# Editing a minibinder against an SCP2 domain-containing protein

The binder covered a largely helical surface of an SCP2 domain-containing protein from Actinomycetota, where nonpolar side chains lay among glutamine, asparagine and arginine residues. It was an 80-residue helical minibinder that initially met this surface mainly through helix 1.

Target sequence: MANFLTDEWFDAMIERAAGTIASPVITMTLQQTVTTDSTVVWHTIIAGGTVQIVRGEAATADVRLVTNLATAKGINDGTVSAQRAFLDGELQIGGDLNALMAAREALAGLTLFTP

Starting binder: SKKLEKRKELMRKLKILIFFGEAGDDDEIEELIKDLVKEYDDDVEDFVDDIREILKEGKEDYKEKFDKLLEKYEKEEEEQ

All structures and outcomes here were computed, and no affinity was measured. Each step edited the incumbent, the best binder so far, and edits were carried forward only when the variant ranked higher.

## Lysine in place of Arg12

Arg12, in binder helix 1, hydrogen-bonded to the backbone of target Ile93 and lay against Leu97. The edit was predicted to be neutral. Lysine kept both contacts, suggesting that either long, cationic side chain could serve.

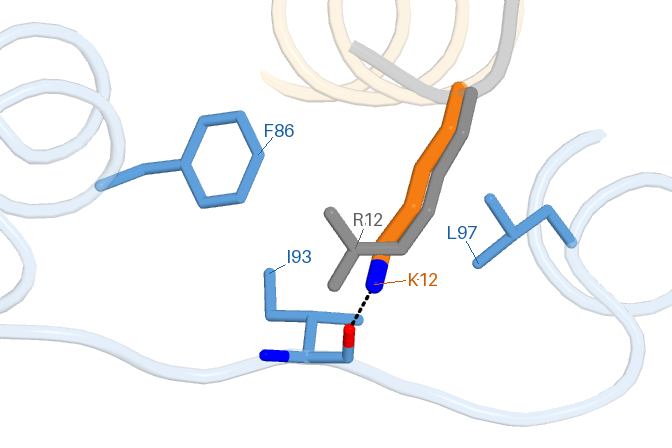
Lysine (orange) in place of Arg12 (gray), with target Phe86, Ile93 and Leu97 (blue). Only one of the repeated predictions is pictured each time, with dashes for its possible hydrogen bonds; the text goes by what most predictions agree on, which may be fewer bonds.

## Tyrosine in place of Lys13, phenylalanine in place of Ile16, threonine in place of Glu74

In helix 1, Lys13 touched target Phe86, and Ile16 nestled among Phe86, Ile93 and Leu97. Glu74, in helix 4, grazed target Asn98. The variant ranked far lower and could not be placed reliably on the target. Crowding by the new rings was plausible, but no edit was isolated.

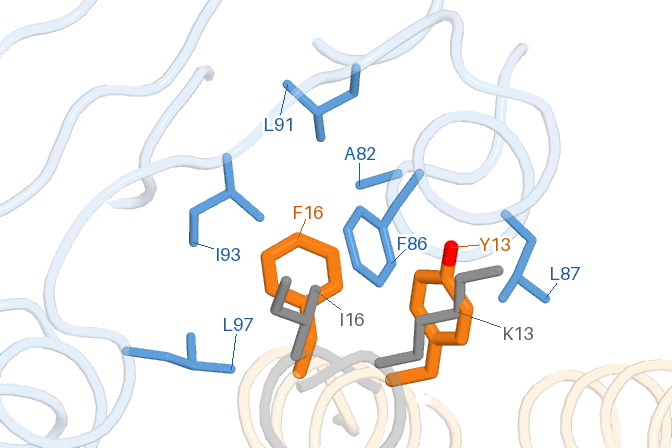
Phenylalanine in place of Ile16 and tyrosine in place of Lys13, with target Phe86, Ile93 and Leu97.

## Phenylalanine in place of Glu22

Glu22, in helix 1, formed a salt bridge with target Arg104. Phenylalanine was predicted to be tolerated. The ring found no lasting partner, so the bridge appeared dispensable.

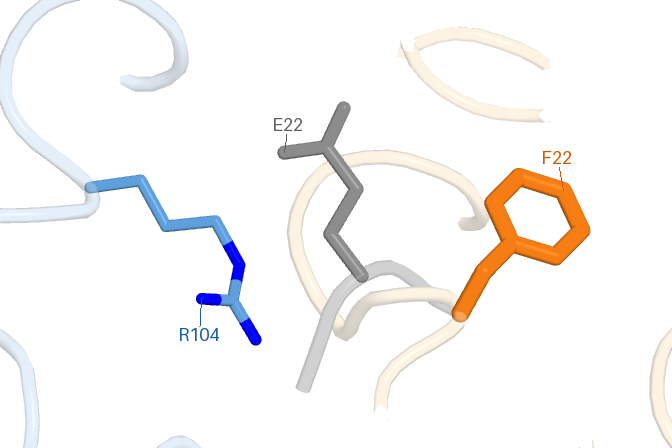
Phenylalanine in place of Glu22, with target Arg104.

## Tyrosine in place of Glu22

This step exchanged the same partner of target Arg104 for a more polar ring. Predicted affinity was essentially unchanged. Tyrosine leaned on the arginine while binder Asp67 formed a salt bridge to it, again suggesting that position 22 needed no charge.

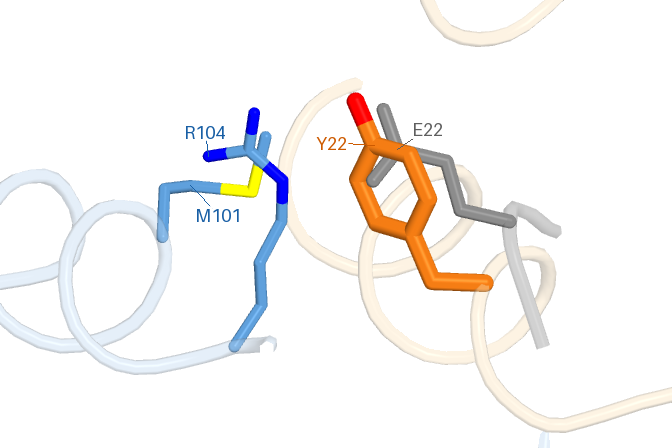
Tyrosine in place of Glu22, with target Met101 and Arg104.

## Tyrosine in place of Arg12, glutamate in place of Phe20, leucine in place of Glu22

Phe20, in helix 1, contacted target Ala82, Gln83, Leu91, Ile93 and Phe113, while Arg12 and Glu22 held their polar links to target Ile93 and Arg104. The combination was predicted to be severely damaging, and no dependable binding geometry emerged. Burying a carboxylate among nonpolar groups was a likely cause, although the other edits may have contributed.

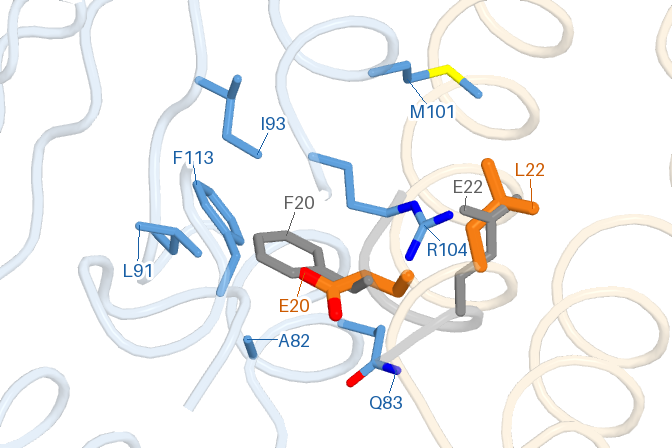
Glutamate in place of Phe20 and leucine in place of Glu22, with target Ala82, Leu91, Ile93 and Arg104.

## Glutamine in place of Phe19, tyrosines in place of Lys63 and Asp67

Phe19, in helix 1, rested against target Leu100, Arg104 and Phe113. In helix 4, Lys63 had no regular partner and Asp67 brushed target Met101. Predicted affinity decreased. Glutamine retained only Arg104, and the lost nonpolar contact may have outweighed the new Tyr67's contact with Met101.

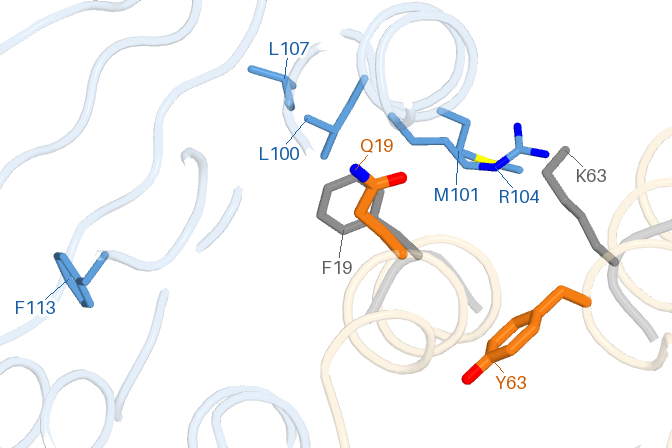
Glutamine in place of Phe19 and tyrosine in place of Lys63, with target Leu100, Arg104 and Phe113.

## Asparagine in place of Glu28

Glu28, in a binder loop, skimmed target Ser81. The variant ranked level with the incumbent. Asparagine made no persistent contact, and there had apparently been little to lose.

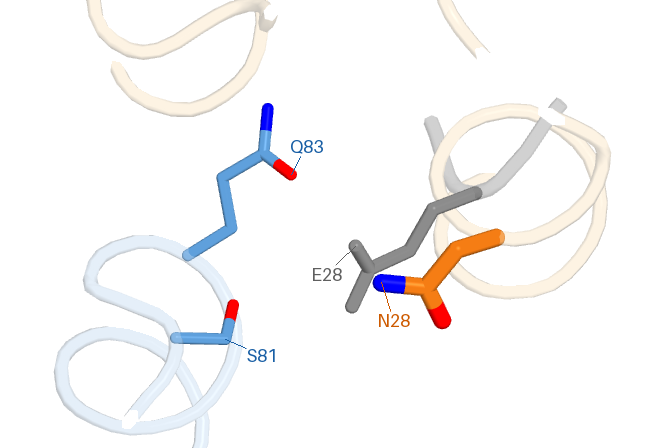
Asparagine in place of Glu28, with target Ser81 and Gln83.

## Leucine in place of Phe19

Here only the ring touching target Leu100, Arg104 and Phe113 was replaced. The edit was predicted to be deleterious. Leucine reached Leu100, Met101 and Arg104 but missed Phe113, and binder Lys15 lost its hold on target Asn98 and Met101. Hydrophobicity alone seemed insufficient without the ring's size or shape.

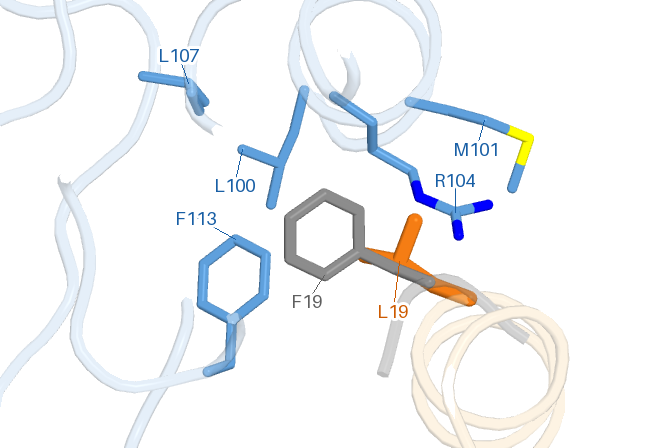
Leucine in place of Phe19, with target Leu100, Met101, Arg104 and Phe113.

## Valines in place of Ile16 and Ala23, glutamate in place of Asp35

Ile16 sat against target Phe86, Ile93 and Leu97, and Ala23, further along helix 1, scarcely reached target Phe113. Asp35, in helix 2, had no stable partner. The variant ranked higher and became the incumbent.

Val16 preserved isoleucine's contacts, Val23 met target Arg104 and Ala108, and Glu35 formed a salt bridge with target Arg84. Binder Leu55 also engaged target Met101 and Arg104. Greater reach at positions 23 and 35 plausibly helped, but the credit belonged to the set.

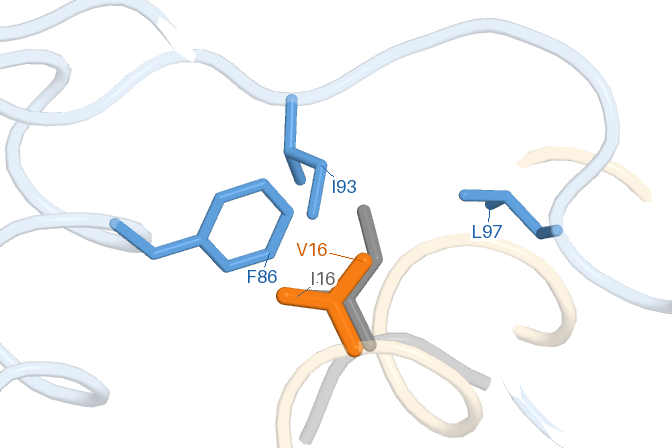
Valine in place of Ile16, with target Phe86, Ile93 and Leu97.

## Lysine in place of Arg12, glutamate in place of Asp26, phenylalanine in place of Leu32

Arg12 contacted target Ile93 and Leu97, loop residue Asp26 touched target Gln83, and Leu32, in helix 2, met target Gln83 and Leu87. This step lowered predicted affinity. Lys12 lacked the hydrogen bond to Ile93, Glu26 disengaged, and Phe32 added target Arg84. Any of these changes could have been responsible.

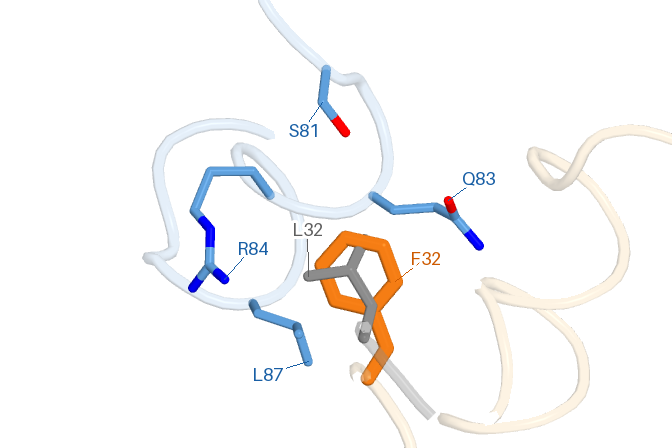
Phenylalanine in place of Leu32, with target Gln83, Arg84 and Leu87.

## Arginine in place of Lys13, glutamine in place of Glu22, serine in place of Lys63

The old residues touched target Phe86, Arg104 and, faintly, Asn98, respectively. Together the edits were predicted to be neutral. Arginine kept Phe86, glutamine only grazed Arg104, and serine settled against Asn98, so small gains and losses may have cancelled.

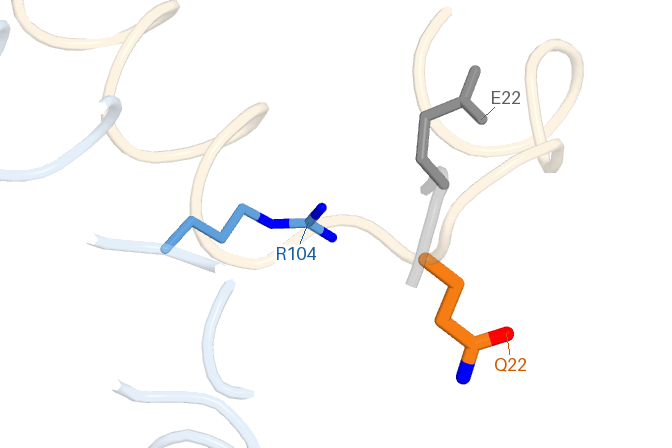
Glutamine in place of Glu22 beside target Arg104, with the old binder superimposed on the new pose.

## Alanine in place of Val23, serine in place of Asp26, histidine in place of Glu60

Val23 contacted target Arg104 and Ala108, and Asp26 met target Gln83. Loop residue Glu60 brushed target Val25, Ile26 and Ala102. The variant ranked lower. Ala23 and Ser26 made no lasting contact, His60 just reached target Glu105, and binder Leu55 and Tyr62 lost hydrogen bonds to Arg104. This fitted a useful role for Val23 without proving it.

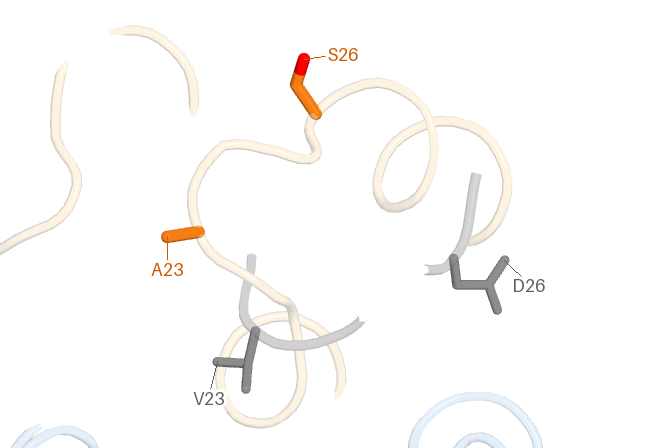
Alanine in place of Val23 and serine in place of Asp26, with the old binder superimposed on the new pose and no target residue near enough to draw.

## Phenylalanine in place of Leu32

Leu32, against target Gln83 and Leu87, was now edited alone. Predicted affinity decreased. The ring kept both partners and added Arg84, but binder Phe19, Glu22 and Asp26 lost contacts. Its bulk may have disturbed the fit elsewhere.

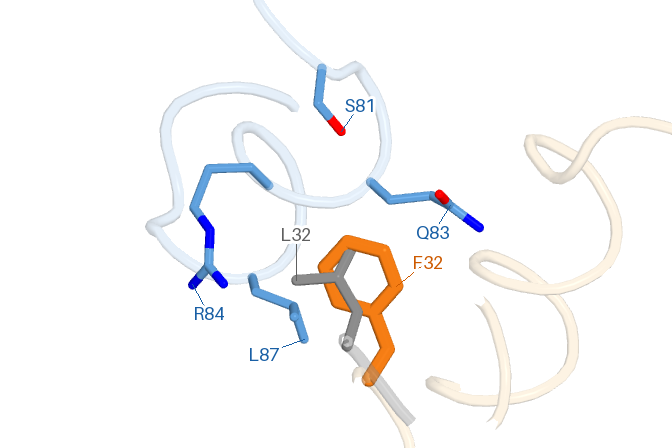
Phenylalanine in place of Leu32, with target Ser81, Gln83, Arg84 and Leu87.

## Lysine in place of Asp25

Asp25, in the loop after helix 1, had no consistent target contact. The edit was predicted to be strongly beneficial and was carried into the new incumbent. Lysine lay against target Pro115, while binder Ile18 gained target Met101, binder Phe20 reached target Leu65, and the backbone of binder Leu17 regained a hydrogen bond to target Gln83. Lysine's methylene chain probably suited the proline ring, and its charge may have eased repulsion within this acidic loop.

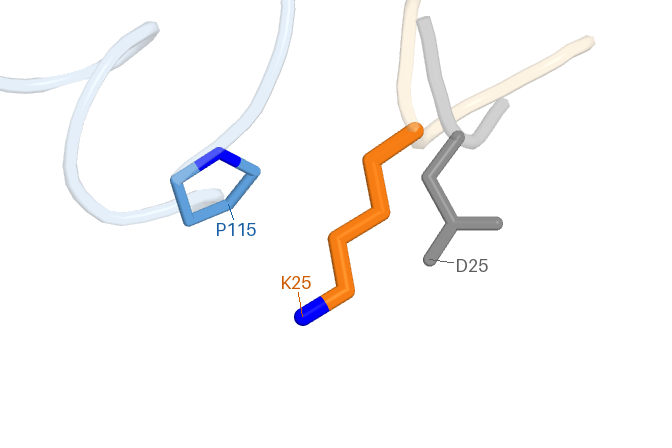
Lysine in place of Asp25, with target Pro115.

## Glutamate in place of Leu17

Besides its backbone hydrogen bond, Leu17 of helix 1 rested on target Gln83 and Leu87. Predicted affinity fell sharply. Glutamate kept those contacts, but the binder shifted and its Glu22 parted from target Arg104. The likely cost was stripping water from a charge beside nonpolar Leu87.

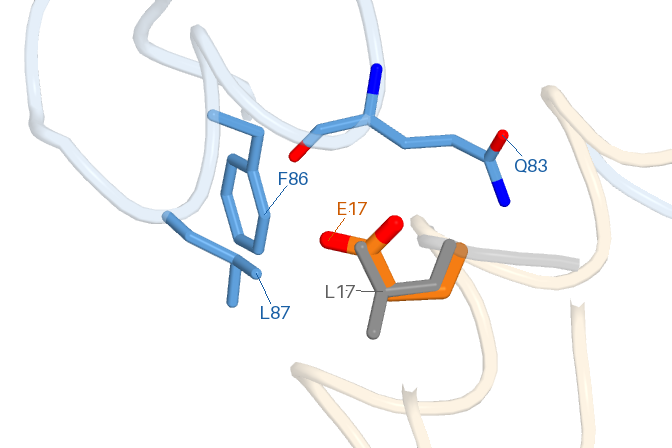
Glutamate in place of Leu17, with target Gln83, Phe86 and Leu87.

## Isoleucine in place of Leu17, methionine in place of Phe20, glutamate in place of Asp27

Leu17 touched target Gln83 and Leu87, Phe20 lay among target Leu65, Ala82 and Leu91, and loop residue Asp27 hydrogen-bonded to Gln83. The variant ranked far lower. Isoleucine kept leucine's partners, methionine lost Leu65 while gaining Gln83 and Phe86, and glutamate lost the hydrogen bond. Each edit conserved chemical character, so shape probably mattered, though at which position was unresolved.

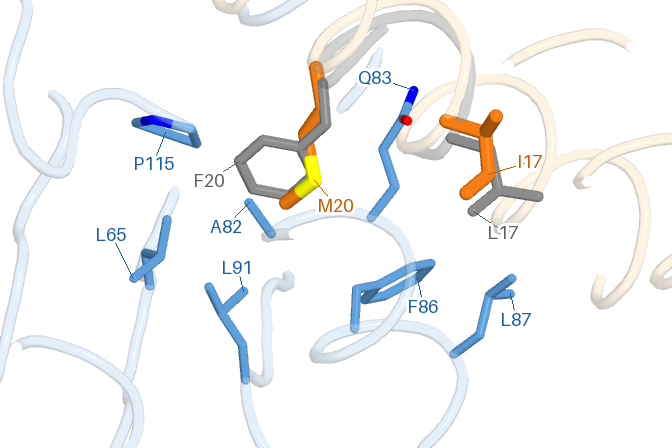
Methionine in place of Phe20 and isoleucine in place of Leu17, with target Leu65, Gln83, Leu87 and Leu91.

## Tyrosine in place of Asp27

This step changed only the aspartate hydrogen-bonded to target Gln83. It was predicted to be highly deleterious. Tyrosine found no stable partner, and the backbone of binder Glu28 also lost its bond to Gln83. Both bonds had likewise vanished in the glutamate variant, suggesting that the short aspartate positioned the loop.

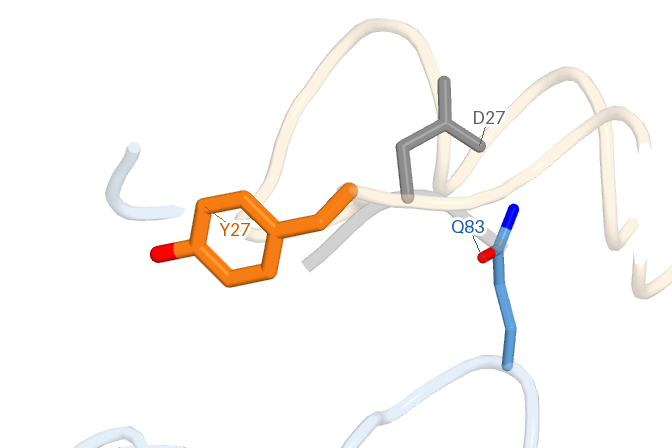
Tyrosine in place of Asp27, with target Gln83.

## Tryptophan in place of Val16, aspartate in place of Glu31, valine in place of Glu60

Val16 contacted target Phe86, Ile93 and Leu97. Glu31, in helix 2, formed a salt bridge with target Arg84, and Glu60 touched target Val25. A large decrease in predicted affinity followed. Tryptophan additionally reached target Gly94 and Leu100, but the binder shifted, and Asp31 and Val60 disengaged. An oversized ring at position 16 would also fit the earlier phenylalanine result, although neither was tested alone.

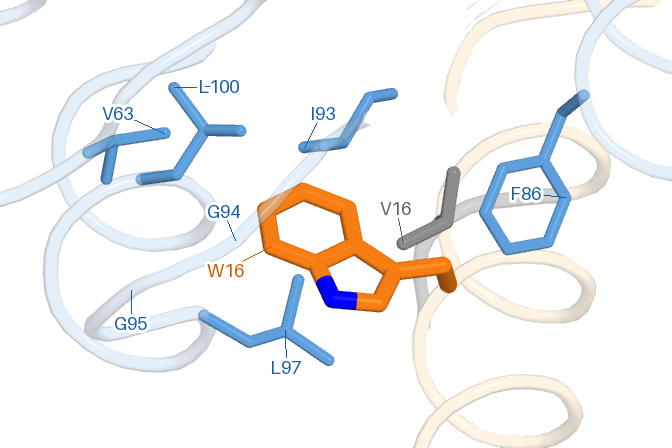
Tryptophan in place of Val16, with target Phe86, Ile93, Gly94, Leu97 and Leu100.

## The final design and what the target favored

The best design ranked far higher than the start. It carried valines in place of Ile16 and Ala23, lysine in place of Asp25, and glutamate in place of Asp35.

Final binder: SKKLEKRKELMRKLKVLIFFGEVGKDDEIEELIKELVKEYDDDVEDFVDDIREILKEGKEDYKEKFDKLLEKYEKEEEEQ

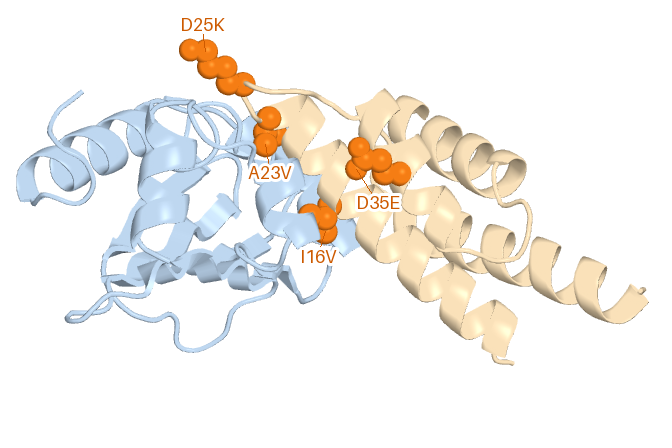
The final complex, with the target pale blue, the binder pale orange and the side chains that differ from the start as orange spheres.

The predictions favored a closely fitted nonpolar face on binder helix 1: a modest branched side chain at position 16, leucine at 17, and phenylalanines at 19 and 20. In the following loop, they favored Lys25 against target Pro115 and Asp27 hydrogen-bonded to target Gln83. Binder Val23 and Glu35, facing target Arg104 and Arg84, were favored as part of a set, whereas positions 12 and 22 accepted some substitution.

The predictions disfavored a carboxylate at position 17, smaller side chains at 19, tyrosine at 27 and phenylalanine at 32. Less certainly, because the edits came in groups, they disfavored aromatic bulk at 16 and replacing the ring at 20. Touching more of the target was not enough: the favored side chains added contact while preserving the fit of helix 1 and its loop.